Walking through a minibinder interface on a lactamase

A phenylalanine stood out at this site on the target, a lactamase from Bacteria candidate phyla, offering a flat, greasy ring among many charged neighbors. Its partner was an 87-residue minibinder.

Target sequence: MEITFYGQSFFEVQAKNSENQTIGLVFDPFSVEIGLSLPKISSQIVLLSHDHPDHNNAKAILGDPFIIKNAGEYEVKGILIKGIPAFHDNSFGKERGSVIIFKIEVEGMKLCHLSDLGQAELTDEQVEEIGEVDVLFCPVGGVYTIDVKQASHIVSQIEPRLVIPMHYKLPKLNIELDELGKFLKQMGQEEPQKEKKFKVSPKTLPLEETNIIVLEVS

Starting binder: QRNFHLNYSFEKDEDGQQLFVVLLKNEDGDVLQRVYIGLSDLDKDSTPSEEDKQEALESAKRILSRRAAEYGYRVIIDGLTLSLEPL

Predicted structure:
């Protein structure tokens, strides 16, 4: 599969379904009001974790995609998708509301997108619902989401093969967030692999250690 | 003692997207799980065929079976009744 990062929590995944058809999935497309450039892309599925302008601009995605924006277990276009309820704060949603964690199974791999997770730790039920993860998209920017210490703890609960940090300070972003370098230092991986488009398969996954992959904004 | 009930329906969401929805209920009627099958190949105004229903039901059964297997169970479905058998 191929993974592209457009900033904030906006990812594009191009993957083959069980019938060997290429399916595009998009996570949390933002609106231009956050200051970042909006790509001109199409997809078959759009996943919206919550109703905030930096995550909910499905209308920007061409191709009349199937939109998933609720918790539950889905099969769409031969792709298995689980929406897991979580909180945007450490107060059971009282301050910032709820988010959906998305778990995707495709190409023999398991992806997990944490959205704007604000919980300092996952519950035992959430960890069980997430299960095994090959690629974790993890917020690391603090302020409105988990900070670097909390992100490190969440990574240790999930034990993914790969972590792709997201939701951190970027040029032209008008949302104040912590720098990526804080997370890299916290994890002890200050010189991670950097990619513009990341190609990954079951054969290329690390076997024992959690590696950080930094995707450059496309 | 582990008998559960399935309810299913064709629904449209707030964006007009067609879904086949399966609810897994306990004997008290509490919904334990919701399974959604996206009918993305159907026009928003089309009526799902009996073939569309059977395909969606088989997909939903696969999801329920995978979920049960994670907890060490095989599902047995007879009409609208689902029961669990240890693996």

All structures here were predicted, and every change in binding was a computer's estimate from them, never a measurement.

That ring, target Phe66, lay against Gln17 and Leu19 on the binder's second strand. The binder's third strand paired through Tyr36 and Gly38 with the backbone of target Glu73 and Glu75, while its helix offered arginines to nearby glutamates. Each mutant was built on the best binder so far, called the parent, and carried several mutations, so no single one could be credited or blamed with certainty.

The first mutant combined Glu14 to Trp, Asp41 to Trp and Ser59 to Asn, and the predicted effect on binding was negative. Trp14 lay against target Ile67 and Lys69, but the salt bridges from binder positions 14 and 15 to that lysine disappeared. Asn59 kept the hydrogen bond to target Glu75, and Trp41 found no lasting partner. The added bulk apparently did not repay the lost charge pairing.

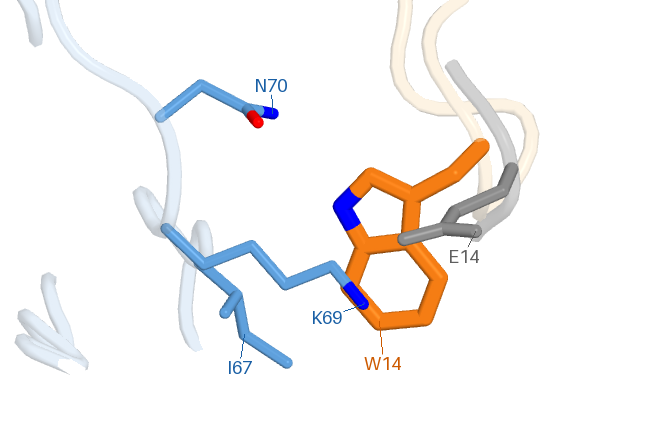
Glu14 to Trp near target Ile67, Lys69 and Asn70, with the old side chain gray, the new one orange and target residues blue. Only one of the repeated predictions is pictured each time, with dashes for its possible hydrogen bonds; the description keeps to bonds found in a majority of the models.

With Glu14 to Asp, Asp15 to Glu and Ile76 to Val, predicted affinity came out even with the parent's. Both exchanged acids still paired with target Lys69, suggesting that either length could reach this flexible side chain. Binder Val76 lay away from the interface. The parent was kept.

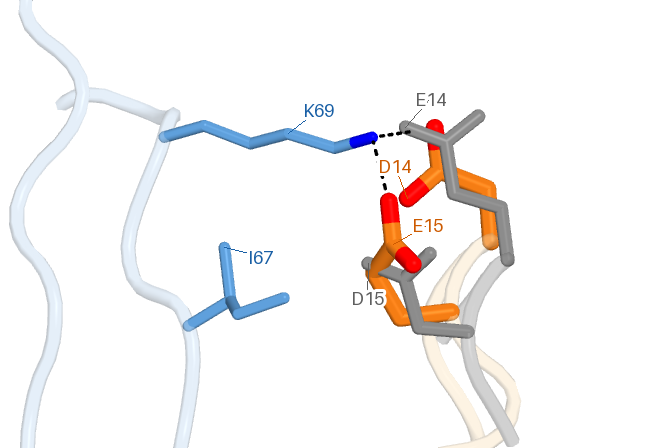
Asp15 to Glu and Glu14 to Asp beside target Ile67 and Lys69.

Arg34 to Val, Arg62 to Gln and Tyr71 to Trp had no appreciable effect on modelled binding, and the parent stayed. Target Glu75 lost its salt bridge from binder Arg62 and its hydrogen bond from binder Ser59, and Trp71 dropped the tyrosine's hydrogen bond to target Glu128. These polar links seemed dispensable here, perhaps because water could replace them.

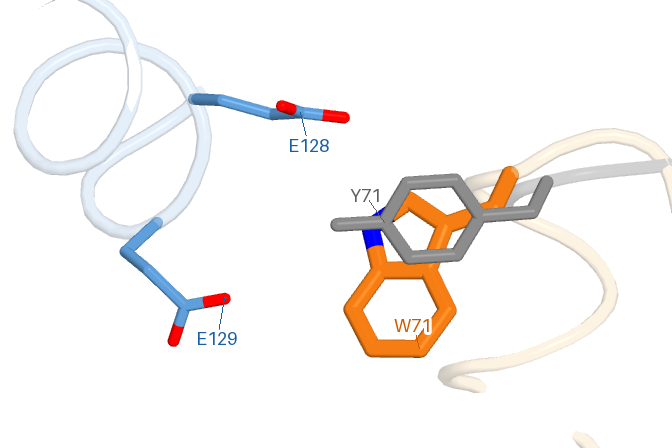
Tyr71 to Trp near target Glu128 and Glu129.

The mutant with Asp13 to Val, Glu14 to Leu and Val35 to Tyr was predicted to bind far less strongly than the parent. Leu14 gave up the salt bridge to target Lys69 and settled against target Asn70 and Tyr74. Val13 made no steady contact, while Tyr35 leaned on target Glu73. These local changes did not readily explain so large a drop.

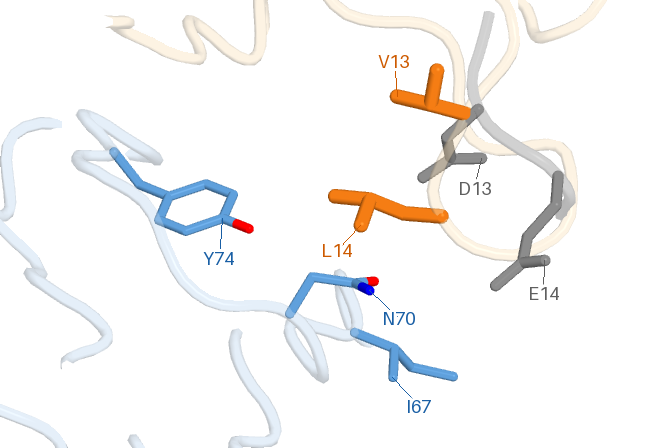
Glu14 to Leu and Asp13 to Val near target Ile67, Asn70 and Tyr74, with the old binder overlaid on the new pose.

Under Leu19 to Val, Ile63 to Tyr and Arg67 to Ala, computed affinity went down sharply. Val19 still touched target Phe66, and Tyr63 kept contact with target Leu80 while adding a hydrogen bond to target Glu73. Ala67, however, could not replace the arginine's salt bridges to target Glu73 and Glu129. Removing a positive charge from this acidic patch was a plausible cost.

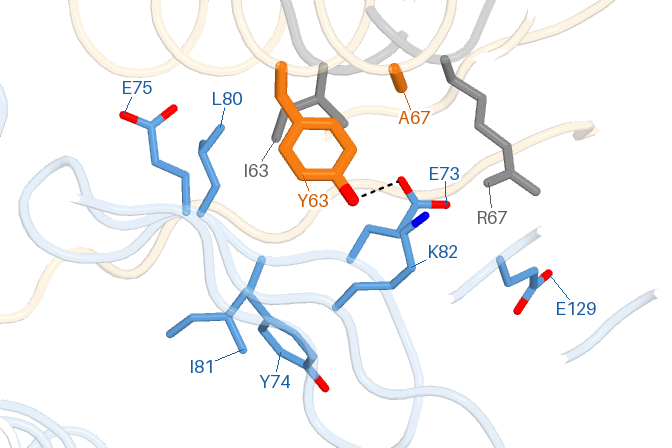
Ile63 to Tyr and Arg67 to Ala among target Glu73, Glu75, Leu80, Lys82 and Glu129.

The predicted effect of Phe4 to Tyr, Asp41 to Phe and Ser83 to Thr was neutral, leaving the parent in place. None of the new side chains held onto the target, and the old Asp41 had only grazed target Lys77.

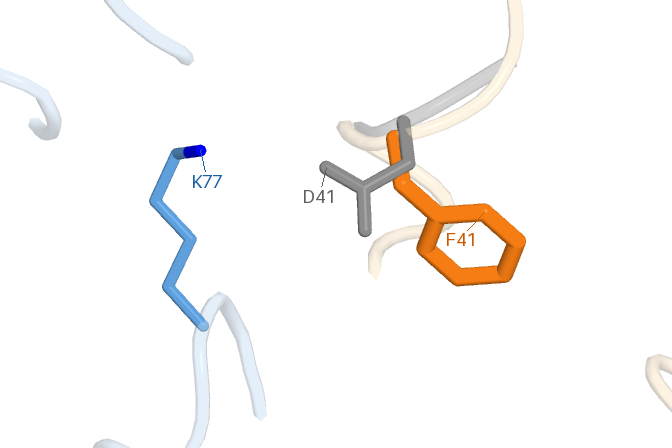
Asp41 to Phe near target Lys77.

For Leu19 to Thr, Arg34 to Glu and Ser40 to Pro, modelled affinity came out level, so the parent was again retained. Pro40 traded the serine's hydrogen bond to target Lys77 for a snug position against target Phe66, Val76 and Lys77, and Glu34 paired with the backbone of target Glu73. Meanwhile, Thr19 drew back from the phenylalanine and the salt bridges to target Lys69 vanished. Gains and losses may have cancelled.

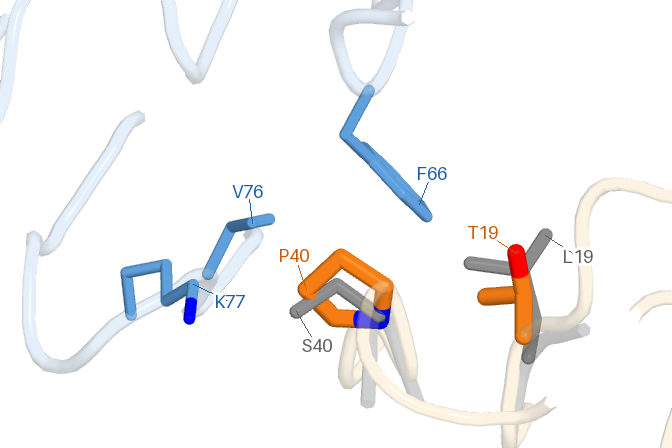
Ser40 to Pro and Leu19 to Thr around target Phe66, Val76 and Lys77.

Gln18 to Met, Gly38 to Leu and Tyr71 to Trp were strongly unfavorable for predicted binding. The complex could not be placed reliably, so there were no new contacts to read. Trp71 had been tolerated earlier, which cast suspicion on the other mutations. Binder Gly38 had paired with the backbone of target Glu75, where a leucine might have lacked room.

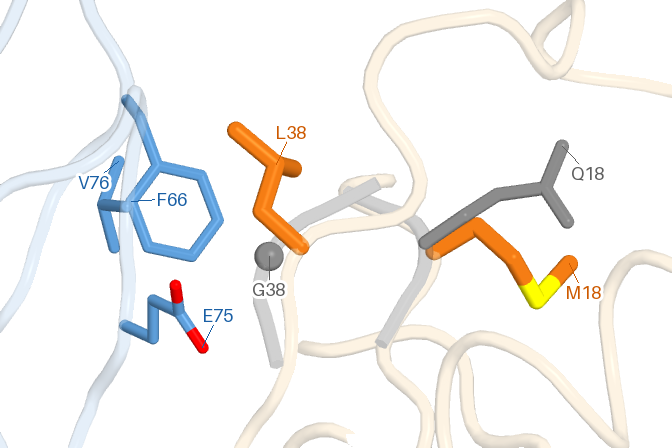
Gly38 to Leu and Gln18 to Met near target Phe66, Glu75 and Val76.

With Gln17 to Ser, Leu19 to Lys and Tyr36 to Asn, the binder appeared in the model to hold on less strongly than the parent. Asn36 preserved the strand pairing and contact with target Tyr74, but Ser17 lost the glutamine's hydrogen bond to the backbone of target Ile67. Contacts with target Lys69 also thinned, although binder Lys44 reached target Asp64. Ser17 and Lys19 both touched target Phe66, but a small polar group and a charged one were probably poor cover for its ring.

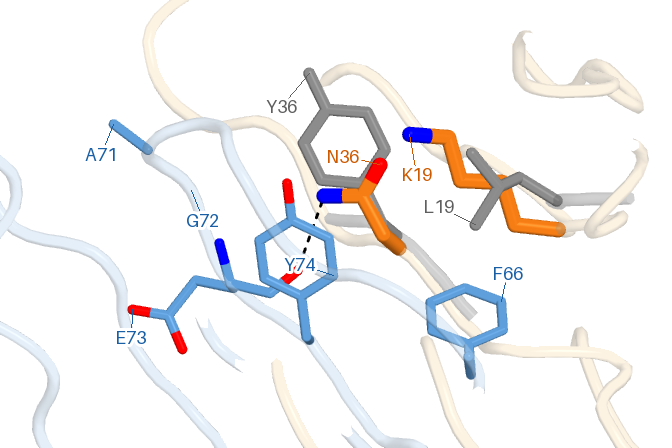
Tyr36 to Asn and Leu19 to Lys near target Phe66, Glu73 and Tyr74.

Under Gln17 to Tyr, Arg34 to His and Arg67 to His, predicted affinity went down. Tyr17 stretched along target Asp64, Pro65 and Phe66 and hydrogen-bonded to the aspartate's backbone, while His34 paired with the backbone of target Glu73. His67 offered only a hydrogen bond to that glutamate in place of the arginine's salt bridges. Links to target Lys69 and Glu75 were also lost. A mostly uncharged histidine may have served the acidic patch poorly.

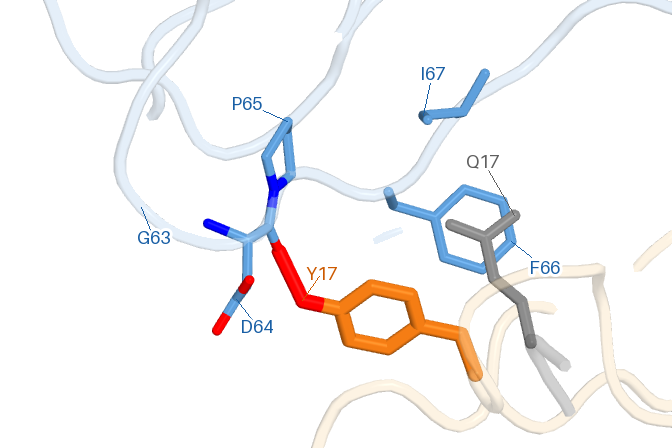
Gln17 to Tyr beside target Asp64, Pro65, Phe66 and Ile67.

The predicted effect of Gln17 to Tyr, Leu19 to Ile and Tyr36 to Ile was positive, and this mutant became the parent. Tyr17 made the same contacts as in the previous mutant, now with both binder arginines, 34 and 67, intact. Ile19 rested on target Phe66, and Ile36 kept the strand pairing and contact with target Tyr74. Isoleucine branches near the backbone and favors strands, so it may have steadied both. Binder Lys44 gained a salt bridge to target Asp64, while binder Asp15 lost its bridge to target Lys69, evidently an affordable loss.

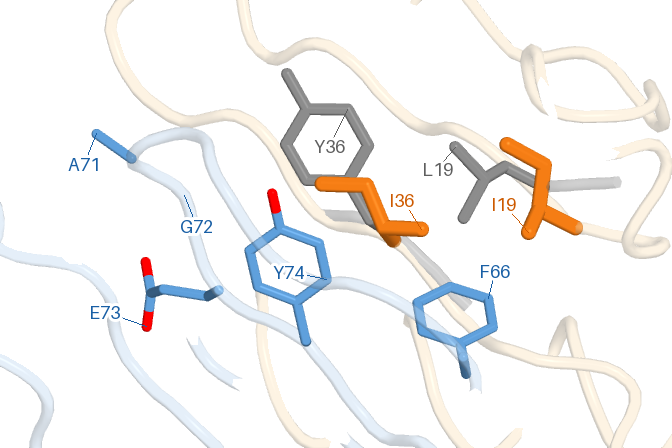
Tyr36 to Ile and Leu19 to Ile near target Phe66, Glu73 and Tyr74.

Set against this new parent, Arg34 to Ile, Ile37 to Leu and Arg67 to His came out far behind in predicted affinity. No trustworthy arrangement of the two proteins emerged. In the parent, Arg34 had hydrogen-bonded to target Tyr74 and the backbone of target Ala71, and Arg67 had paired with target Glu129. Losing either could have mattered, though position 34 had tolerated changes in the starting binder.

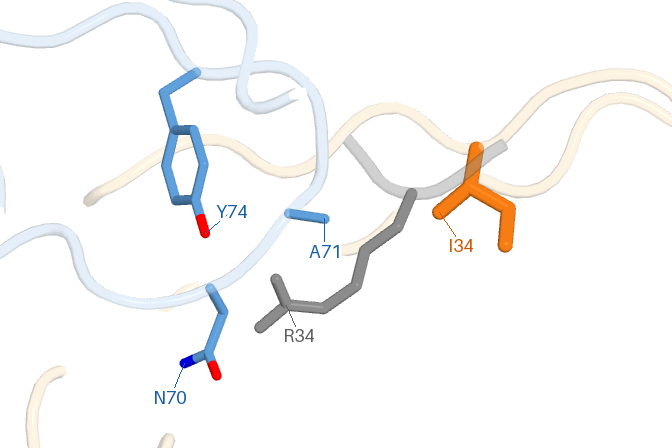
Arg34 to Ile near target Asn70, Ala71 and Tyr74.

Asp15 to Gln, Ser40 to Pro and Ile76 to Val were favorable for modelled binding, and all were carried into the next parent. Where Asp15 had only brushed target Ile67, Gln15 lay against it and hydrogen-bonded to the backbone of target Pro65 and Ile67. Glutamine's longer reach and its amide, which both donates and accepts hydrogen bonds, probably suited that exposed backbone. Pro40 again nestled against target Phe66, Val76 and Lys77, while binder Val76 stayed out of contact.

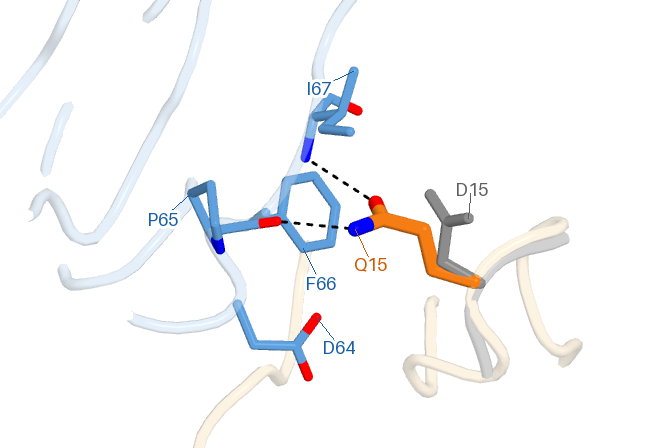
Asp15 to Gln along target Asp64, Pro65, Phe66 and Ile67.

The model suggested that Tyr17 to Arg, Val35 to Ala and Ile63 to Phe made binding far weaker than the parent's. The binder's position became too uncertain to interpret. The mutations removed a tyrosine that had engaged target Asp64 and Phe66, trimmed a strand residue, and put a ring where isoleucine had fitted against target Glu73 and Leu80. Any of these might have contributed.

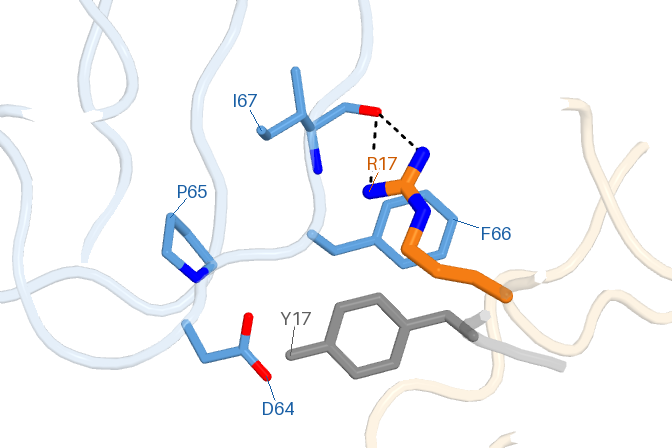
Tyr17 to Arg near target Asp64, Pro65, Phe66 and Ile67.

Under Gln15 to Glu, Tyr17 to Gln and Ile36 to Tyr, predicted affinity fell steeply. Glu15 abandoned the target backbone for a salt bridge with target Lys69. Gln17 bonded to the backbone of target Ile67 instead of Asp64, and binder Lys44 lost that aspartate too. Tyr36 kept its own strand pairing, but binder Arg34 no longer paired with target Glu73. Restoring several of the starting contacts apparently could not make up for these losses.

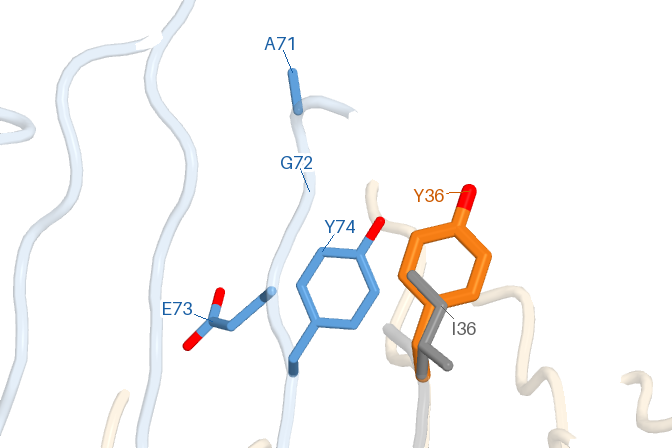
Ile36 to Tyr beside target Ala71, Gly72, Glu73 and Tyr74.

The best design therefore carried Gln15, Tyr17, Ile19, Ile36, Pro40 and Val76. It was predicted to bind far better than the starting binder, with a confidently modelled interface.

Final binder: QRNFHLNYSFEKDEQGYQIFVVLLKNEDGDVLQRVIIGLPDLDKDSTPSEEDKQEALESAKRILSRRAAEYGYRVVIDGLTLSLEPL

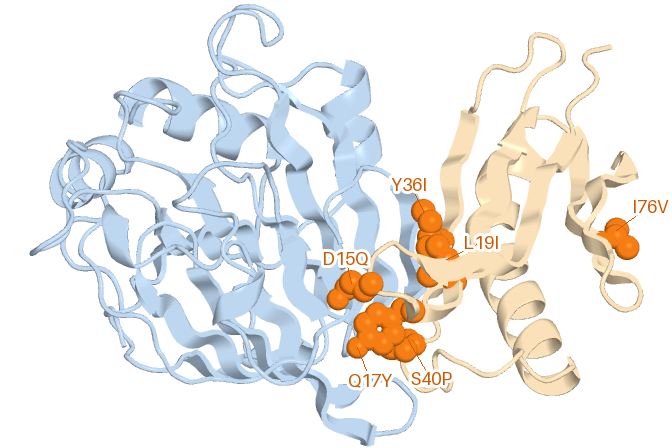
The final complex, with the target pale blue, the binder pale orange and side chains that differ from the start shown as orange spheres.

Taken together, the predictions favored a binder strand paired with the backbone of target Glu73 and Glu75 through positions 34, 36 and 38, with isoleucine at 36 against target Tyr74 and glycine left at 38. They favored surrounding target Phe66 with an aromatic at 17, a branched hydrophobic residue at 19 and proline at 40. The target stretch from Asp64 to Ile67 suited hydrogen-bonding partners, supplied by binder Gln15 and Tyr17. On the binder's helix, the preference was for Ile63 against target Leu80 and Arg67 facing target Glu129.

The predictions argued against bulk at binder position 38, rings at 63, hydrophobic replacements for the acid at 14 and any loss of the charge at 67, although each of these was tested only alongside other mutations. Nor did they favor chasing another salt bridge to target Lys69 at the expense of hydrogen bonds to the target's backbone.